# An antibody Fv against a bacterial four-helix bundle protein

A lone tyrosine interrupts a run of acidic residues on the helical face of this target, a bacterial four-helix bundle protein. The binder is an antibody Fv with a heavy chain (HC) and a light chain (LC), each numbered sequentially. All structures and binding effects here come from computation, not measurement.

Target sequence: MDRKNINRGFKKLRVWQDSVSLYILACKTFEKFPFELKKVASNVIDSSHSISRNISEGYCRRSIKEYLNHLNIALGSCGEFHSCYESFNRAGQITGEEYDELDQLHYKVENGLLKLIESLQKKQASGNWQDTFQ

Starting Fv: VH: EVQLVQSGAEVKKPGESLKISCKGSGYLYPRLFISWVRQMPGKGLEWMGFIDADDDEINYAPSFQGQVTISADKSISTAYLQWSSLKASDTAMYYCARIYNGRLGTALLSWGQGTLVTVSS VL: DIQMTQSPSSLSASVGDRVTITCRASQSIYSKLAWYQQKPGKAPKLLIYAADRLRSGVPSRFSGSGSGTDFTLTISSLQPEDFATYYCQQMYSYPLTFGQGTKVEIK

At the start, HC R103 lies against target H82 and Y107 and forms salt bridges with target D103 and E110. HC Y100 rests on target D100 and Q104, and HC L28 and Y29 cover target L25. Each mutant is built on the incumbent, the best design so far, and compared with it.

## LC Y30D + Y49N

With LC Y30D + Y49N, predicted binding improves. Framework position LC 49 gives up its hydrogen bond to target D100, while LC R55 gains a salt bridge to that aspartate. The smaller asparagine may leave room for this charge pairing. LC 30, in CDR-L1, has no lasting target contact either way. Both substitutions carry forward.

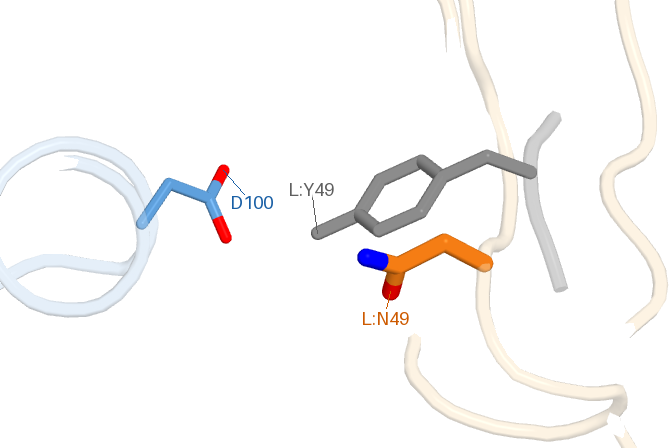
LC Y49N near target D100, with the old side chain gray, the new one orange and target residues blue. Each close-up shows one of several predicted models, with close polar atoms joined by dashes; the text follows the consensus of the predictions, so the two can differ.

## HC R98E, LC R53H + R55K

For HC R98E with LC R53H + R55K, predicted affinity is lower than the incumbent's. In CDR-H3, HC 98 turns a salt bridge with target E101 into a clash of like charges. In CDR-L2, LC H53 loses the bridge to target E86, and LC K55 keeps target D100 but loses E97. Removing positive charge probably suits this acidic surface poorly.

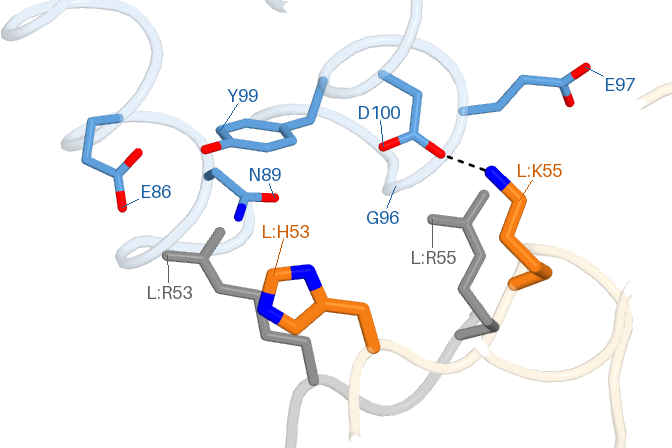
LC R55K and R53H with target E86, E97, Y99 and D100.

## HC Y29R + L104Y, LC N49W

With HC Y29R + L104Y and LC N49W, the binder is predicted to hold the target more firmly. HC Y104 keeps the leucine's contact with target Y99 and adds a hydrogen bond, while LC W49 settles against the same tyrosine. In CDR-H1, HC R29 retains target L105 but leaves S21. Enclosing target Y99 with aromatics is a plausible cause, though no substitution is isolated. All three carry forward.

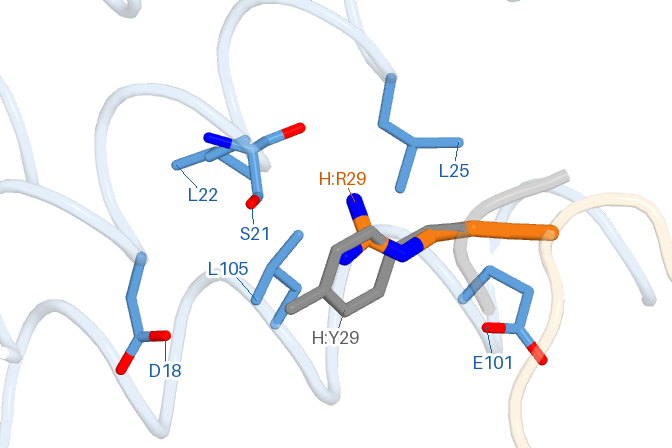
HC Y29R with target S21, L25, E101 and L105.

## HC R29F + N101Y

The modeled complex suggests that HC R29F + N101Y greatly loosens binding. HC F29 extends from target L105 to S21 and L25. HC Y101, in CDR-H3, keeps the backbone hydrogen bond to target Q104 and adds contact with target Y107. HC L28 leaves target E97 and LC R53 loses a hydrogen bond to target Y99, but these changes hardly explain so large a drop.

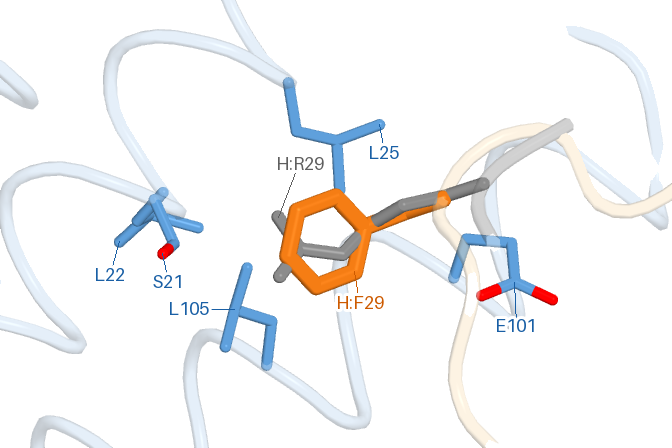
HC R29F with target S21, L25 and L105.

## HC L28R + N101P

HC L28R + N101P is predicted to disfavor complex formation strongly. The mutant cannot be placed reliably, so its contacts are unknown. In the incumbent, HC L28 lies along target E97, E98 and E101, and HC N101 makes its backbone hydrogen bond with target Q104. Proline lacks an amide hydrogen and restricts the backbone, which may disturb CDR-H3.

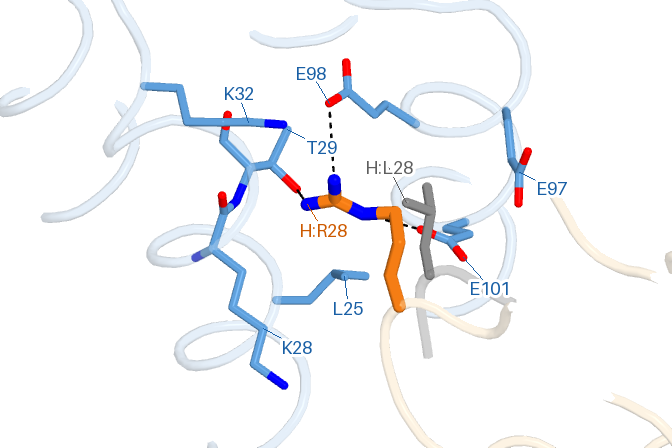
HC L28R with target K28, E97, E98 and E101.

## HC R29K + Y104W

With HC R29K + Y104W, predicted binding suffers badly, and no dependable binding mode emerges. Lysine preserves the charge of the arginine beside target L105. Tryptophan is bulkier than tyrosine and lacks its hydroxyl, so it may fit target Y99 poorly. Either substitution could be responsible.

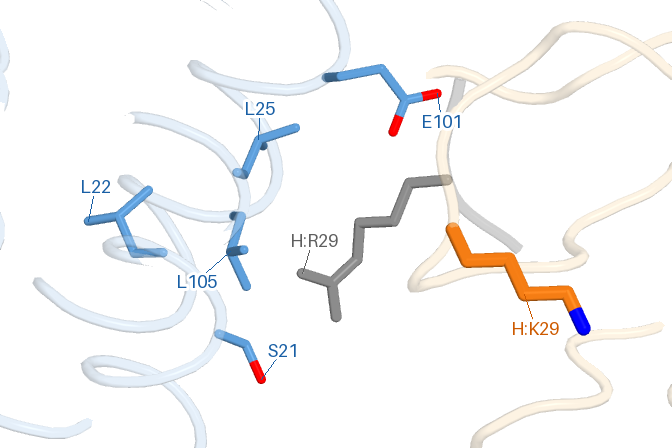
HC R29K with target L25, E101 and L105.

## HC Y104F, LC R53N

For HC Y104F with LC R53N, predicted affinity is far lower. HC F104 cannot hydrogen bond to target Y99 and only grazes it. LC N53 loses both the arginine's hydrogen bond to that tyrosine and its salt bridge to target E86. LC W49 also comes away, suggesting that the contacts around target Y99 support one another.

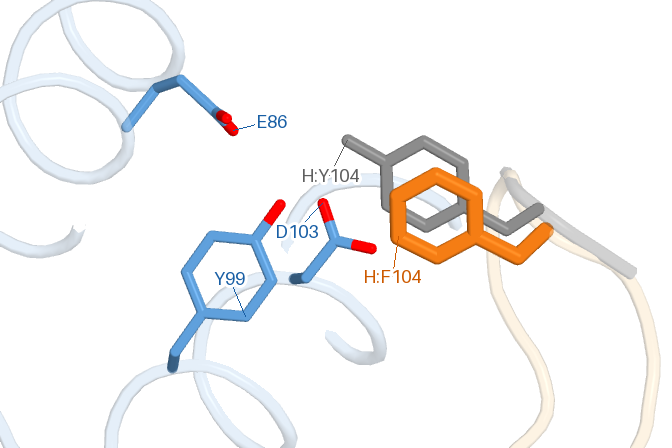
HC Y104F with target E86, Y99 and D103.

## HC R29I + Y100M

With HC R29I + Y100M, the binder is expected to hold the target less firmly. HC M100, in CDR-H3, stays on target D100 but loses the tyrosine's contact with target Q104 and hydrogen bond to target D103. HC I29 trades target L105 for S21, I24 and L25, and HC L28 leaves the glutamates. The new hydrophobic contacts apparently do not compensate.

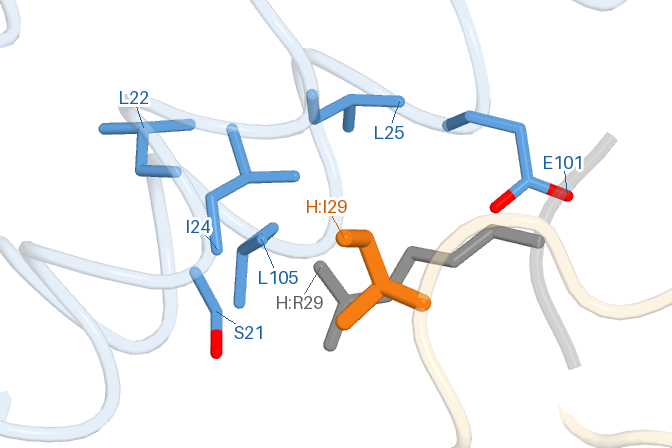
HC R29I with target S21, I24, L25 and L105.

## HC R103L + Y104D

Modeling suggests that HC R103L + Y104D greatly loosens binding, and the Fv finds no reliable position. Leucine cannot reproduce the arginine's salt bridges to target D103 and E110 or its hydrogen bonds to target Y85 and H106. Aspartate removes the ring from beside target Y99 and brings negative charge toward an acidic patch.

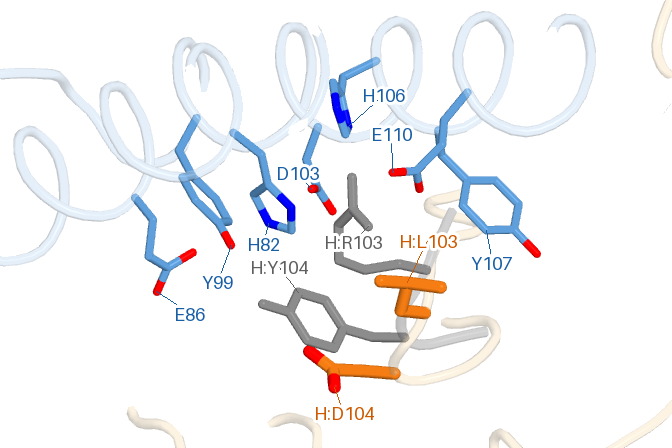
HC R103L and Y104D with target H82, Y99, D103, Y107 and E110.

## HC L28I + R29K + R103D

HC L28I + R29K + R103D likely disfavors complex formation to a large degree. The docking is too uncertain to read contacts from. The two CDR-H1 substitutions are chemically conservative, whereas HC R103D reverses the charge facing target D103 and E110. Repulsion is the obvious suspect, although HC R29K also appears in an earlier mutant with much weaker predicted binding.

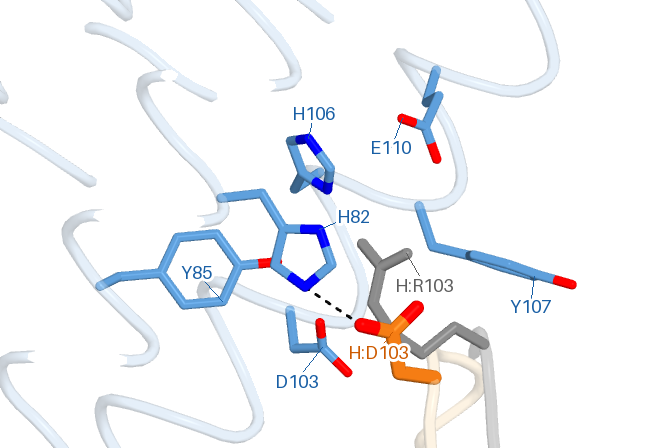
HC R103D with target H82, D103, H106 and E110.

## HC L109V, LC S31N

With HC L109V and LC S31N, predicted binding improves. The shorter valine in CDR-H3 only brushes target D100, where leucine sat against it. LC 31, in CDR-L1, stays clear of the target, and HC D55 loses its salt bridges to target R14 and K108. The contacts do not explain the gain. Both substitutions carry forward.

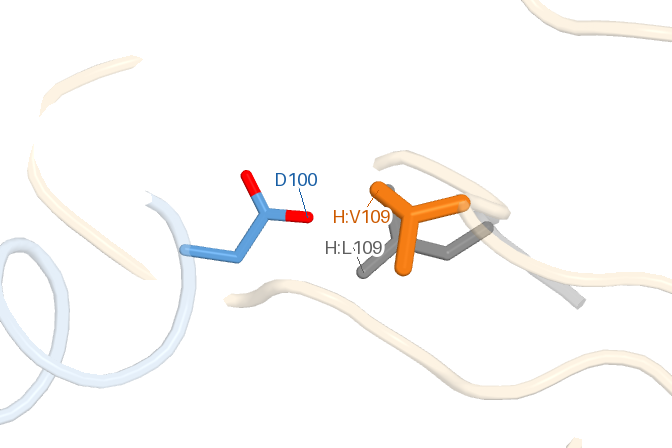
HC L109V beside target D100.

## HC Y100P, LC W49H

For HC Y100P with LC W49H, predicted affinity is far lower. The Fv shifts on the target. HC P100 meets target G96, E97 and D100, giving up D103 and Q104, while LC H49 leaves target Y99 for T95 and E97. HC R29 loses a salt bridge it has in the incumbent with target E101. The two large aromatics may help hold the Fv in register.

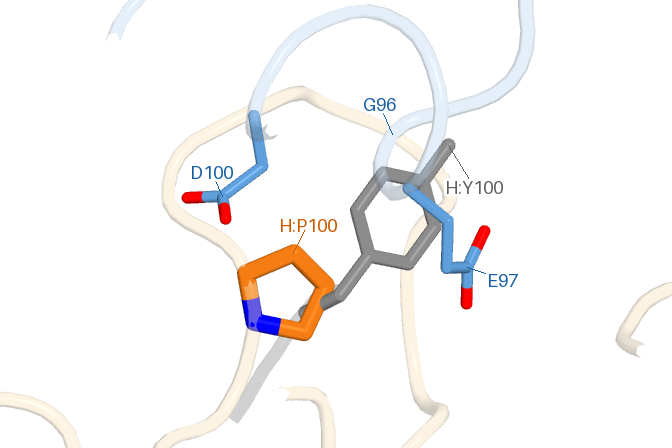
HC Y100P with target G96, E97 and D100, the old binder overlaid on the new pose.

## HC I99S + Y100K, LC W49Y

With HC I99S + Y100K and LC W49Y, the binder is predicted to hold the target far less firmly, and no trustworthy complex results. HC I99 had only a marginal contact with target Q104. The other substitutions remove the ring lying over target D100 and Q104 and shrink the one against target Y99, so lost packing is a plausible cause.

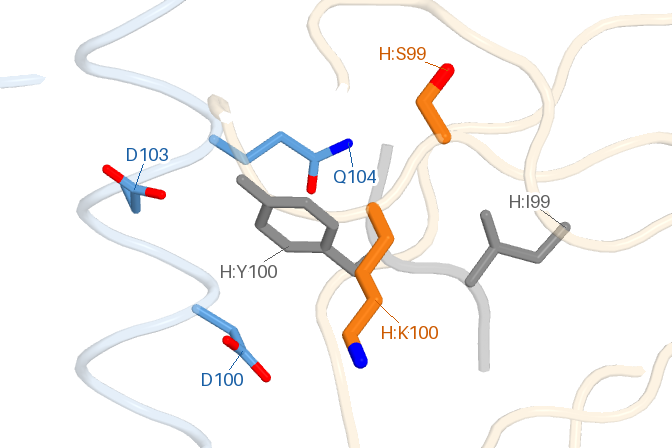
HC Y100K and I99S with target D100, D103 and Q104.

## HC Y100K, LC R55M

Modeling suggests that HC Y100K with LC R55M greatly loosens binding, leaving the Fv's placement unresolved. Methionine cannot keep the LC R55 salt bridge to target D100. Lysine might seem a good match for the nearby aspartates, but it lacks tyrosine's flat surface, and both mutants carrying it fare badly.

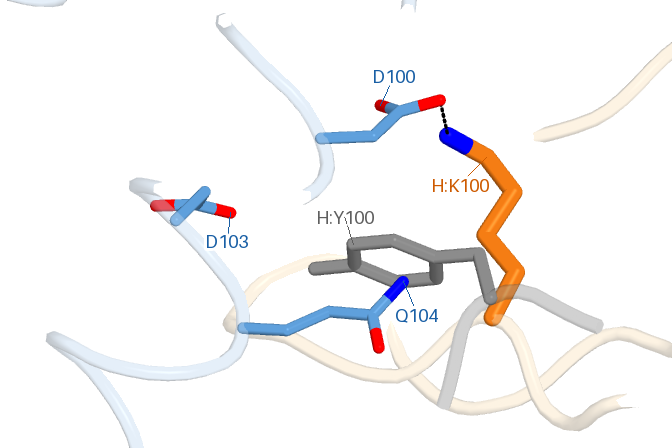
HC Y100K with target D100, D103 and Q104.

## HC N101Y + Y104N

HC N101Y + Y104N is expected to disfavor complex formation strongly. HC Y101 again keeps the backbone bond to target Q104 and reaches target Y107, while HC N104 scarcely meets target Y99. HC R103 loses its hydrogen bond to target Y85. HC D55 regains its salt bridges to target R14 and K108, which seem to matter less than the CDR-H3 contacts.

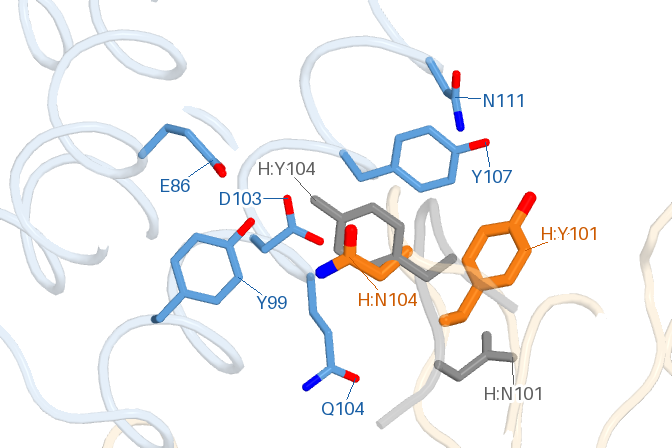
HC Y104N and N101Y with target Y99, D103, Q104 and Y107.

## HC L28Y + R31Y, LC R55T

With HC L28Y + R31Y and LC R55T, predicted binding suffers severely, and the modeled arrangement is unreliable. Tyrosine may crowd the place HC L28 occupies beside target K28 and the glutamates. HC R31 only skimmed target Q104, while LC R55T removes the charge paired with target D100. These effects cannot be separated.

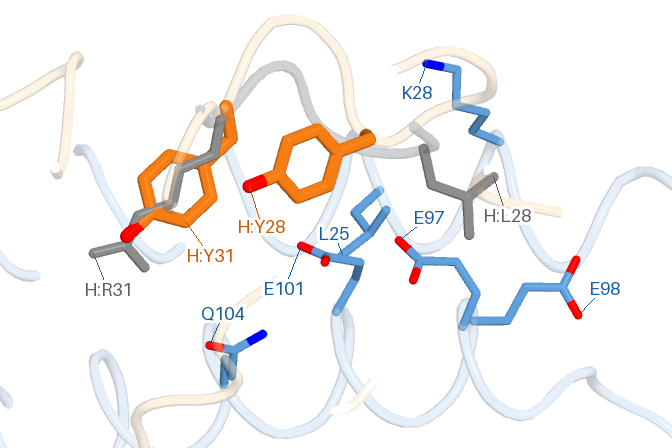
HC L28Y and R31Y with target K28, E97, E98, E101 and Q104, the mutant overlaid on the incumbent's pose.

## The resulting design

The best design carries HC Y29R + L104Y + L109V and LC Y30D + S31N + Y49W. It is predicted to bind far better than the starting Fv, with moderate confidence in the modeled interface.

Final Fv: VH: EVQLVQSGAEVKKPGESLKISCKGSGYLRPRLFISWVRQMPGKGLEWMGFIDADDDEINYAPSFQGQVTISADKSISTAYLQWSSLKASDTAMYYCARIYNGRYGTALVSWGQGTLVTVSS VL: DIQMTQSPSSLSASVGDRVTITCRASQSIDNKLAWYQQKPGKAPKLLIWAADRLRSGVPSRFSGSGSGTDFTLTISSLQPEDFATYYCQQMYSYPLTFGQGTKVEIK

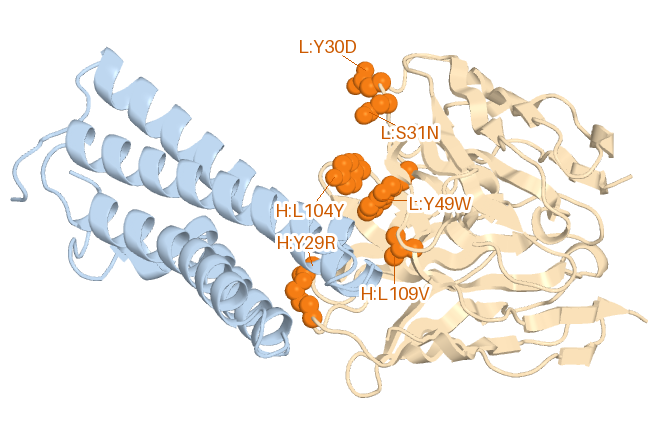
The whole final complex, with the target pale blue, the binder pale orange and side chains that differ from the start as orange spheres.

## What this target wants from a binder

The predictions favor arginines facing the target's acids: HC R103 at target D103 and E110, HC R29 and R98 at target E101, LC R53 at target E86 and LC R55 at target D100. They also favor well-fitted aromatics. HC Y104 and LC W49 flank target Y99, and HC Y100 covers target D100 and Q104, with both binder tyrosines adding hydrogen bonds. HC L28 and N101 contribute backbone hydrogen bonds to target K28 and Q104, and no mutant replacing either is favored.

The predictions argue against removing or reversing those positive charges, replacing the CDR-H3 tyrosines even with similar side chains, and putting proline at HC 100 or 101. Extra hydrophobic contact near target L25 or Y107 brings no predicted gain in the mutants that make it. Every mutant combines substitutions, so these preferences for individual positions remain inferences.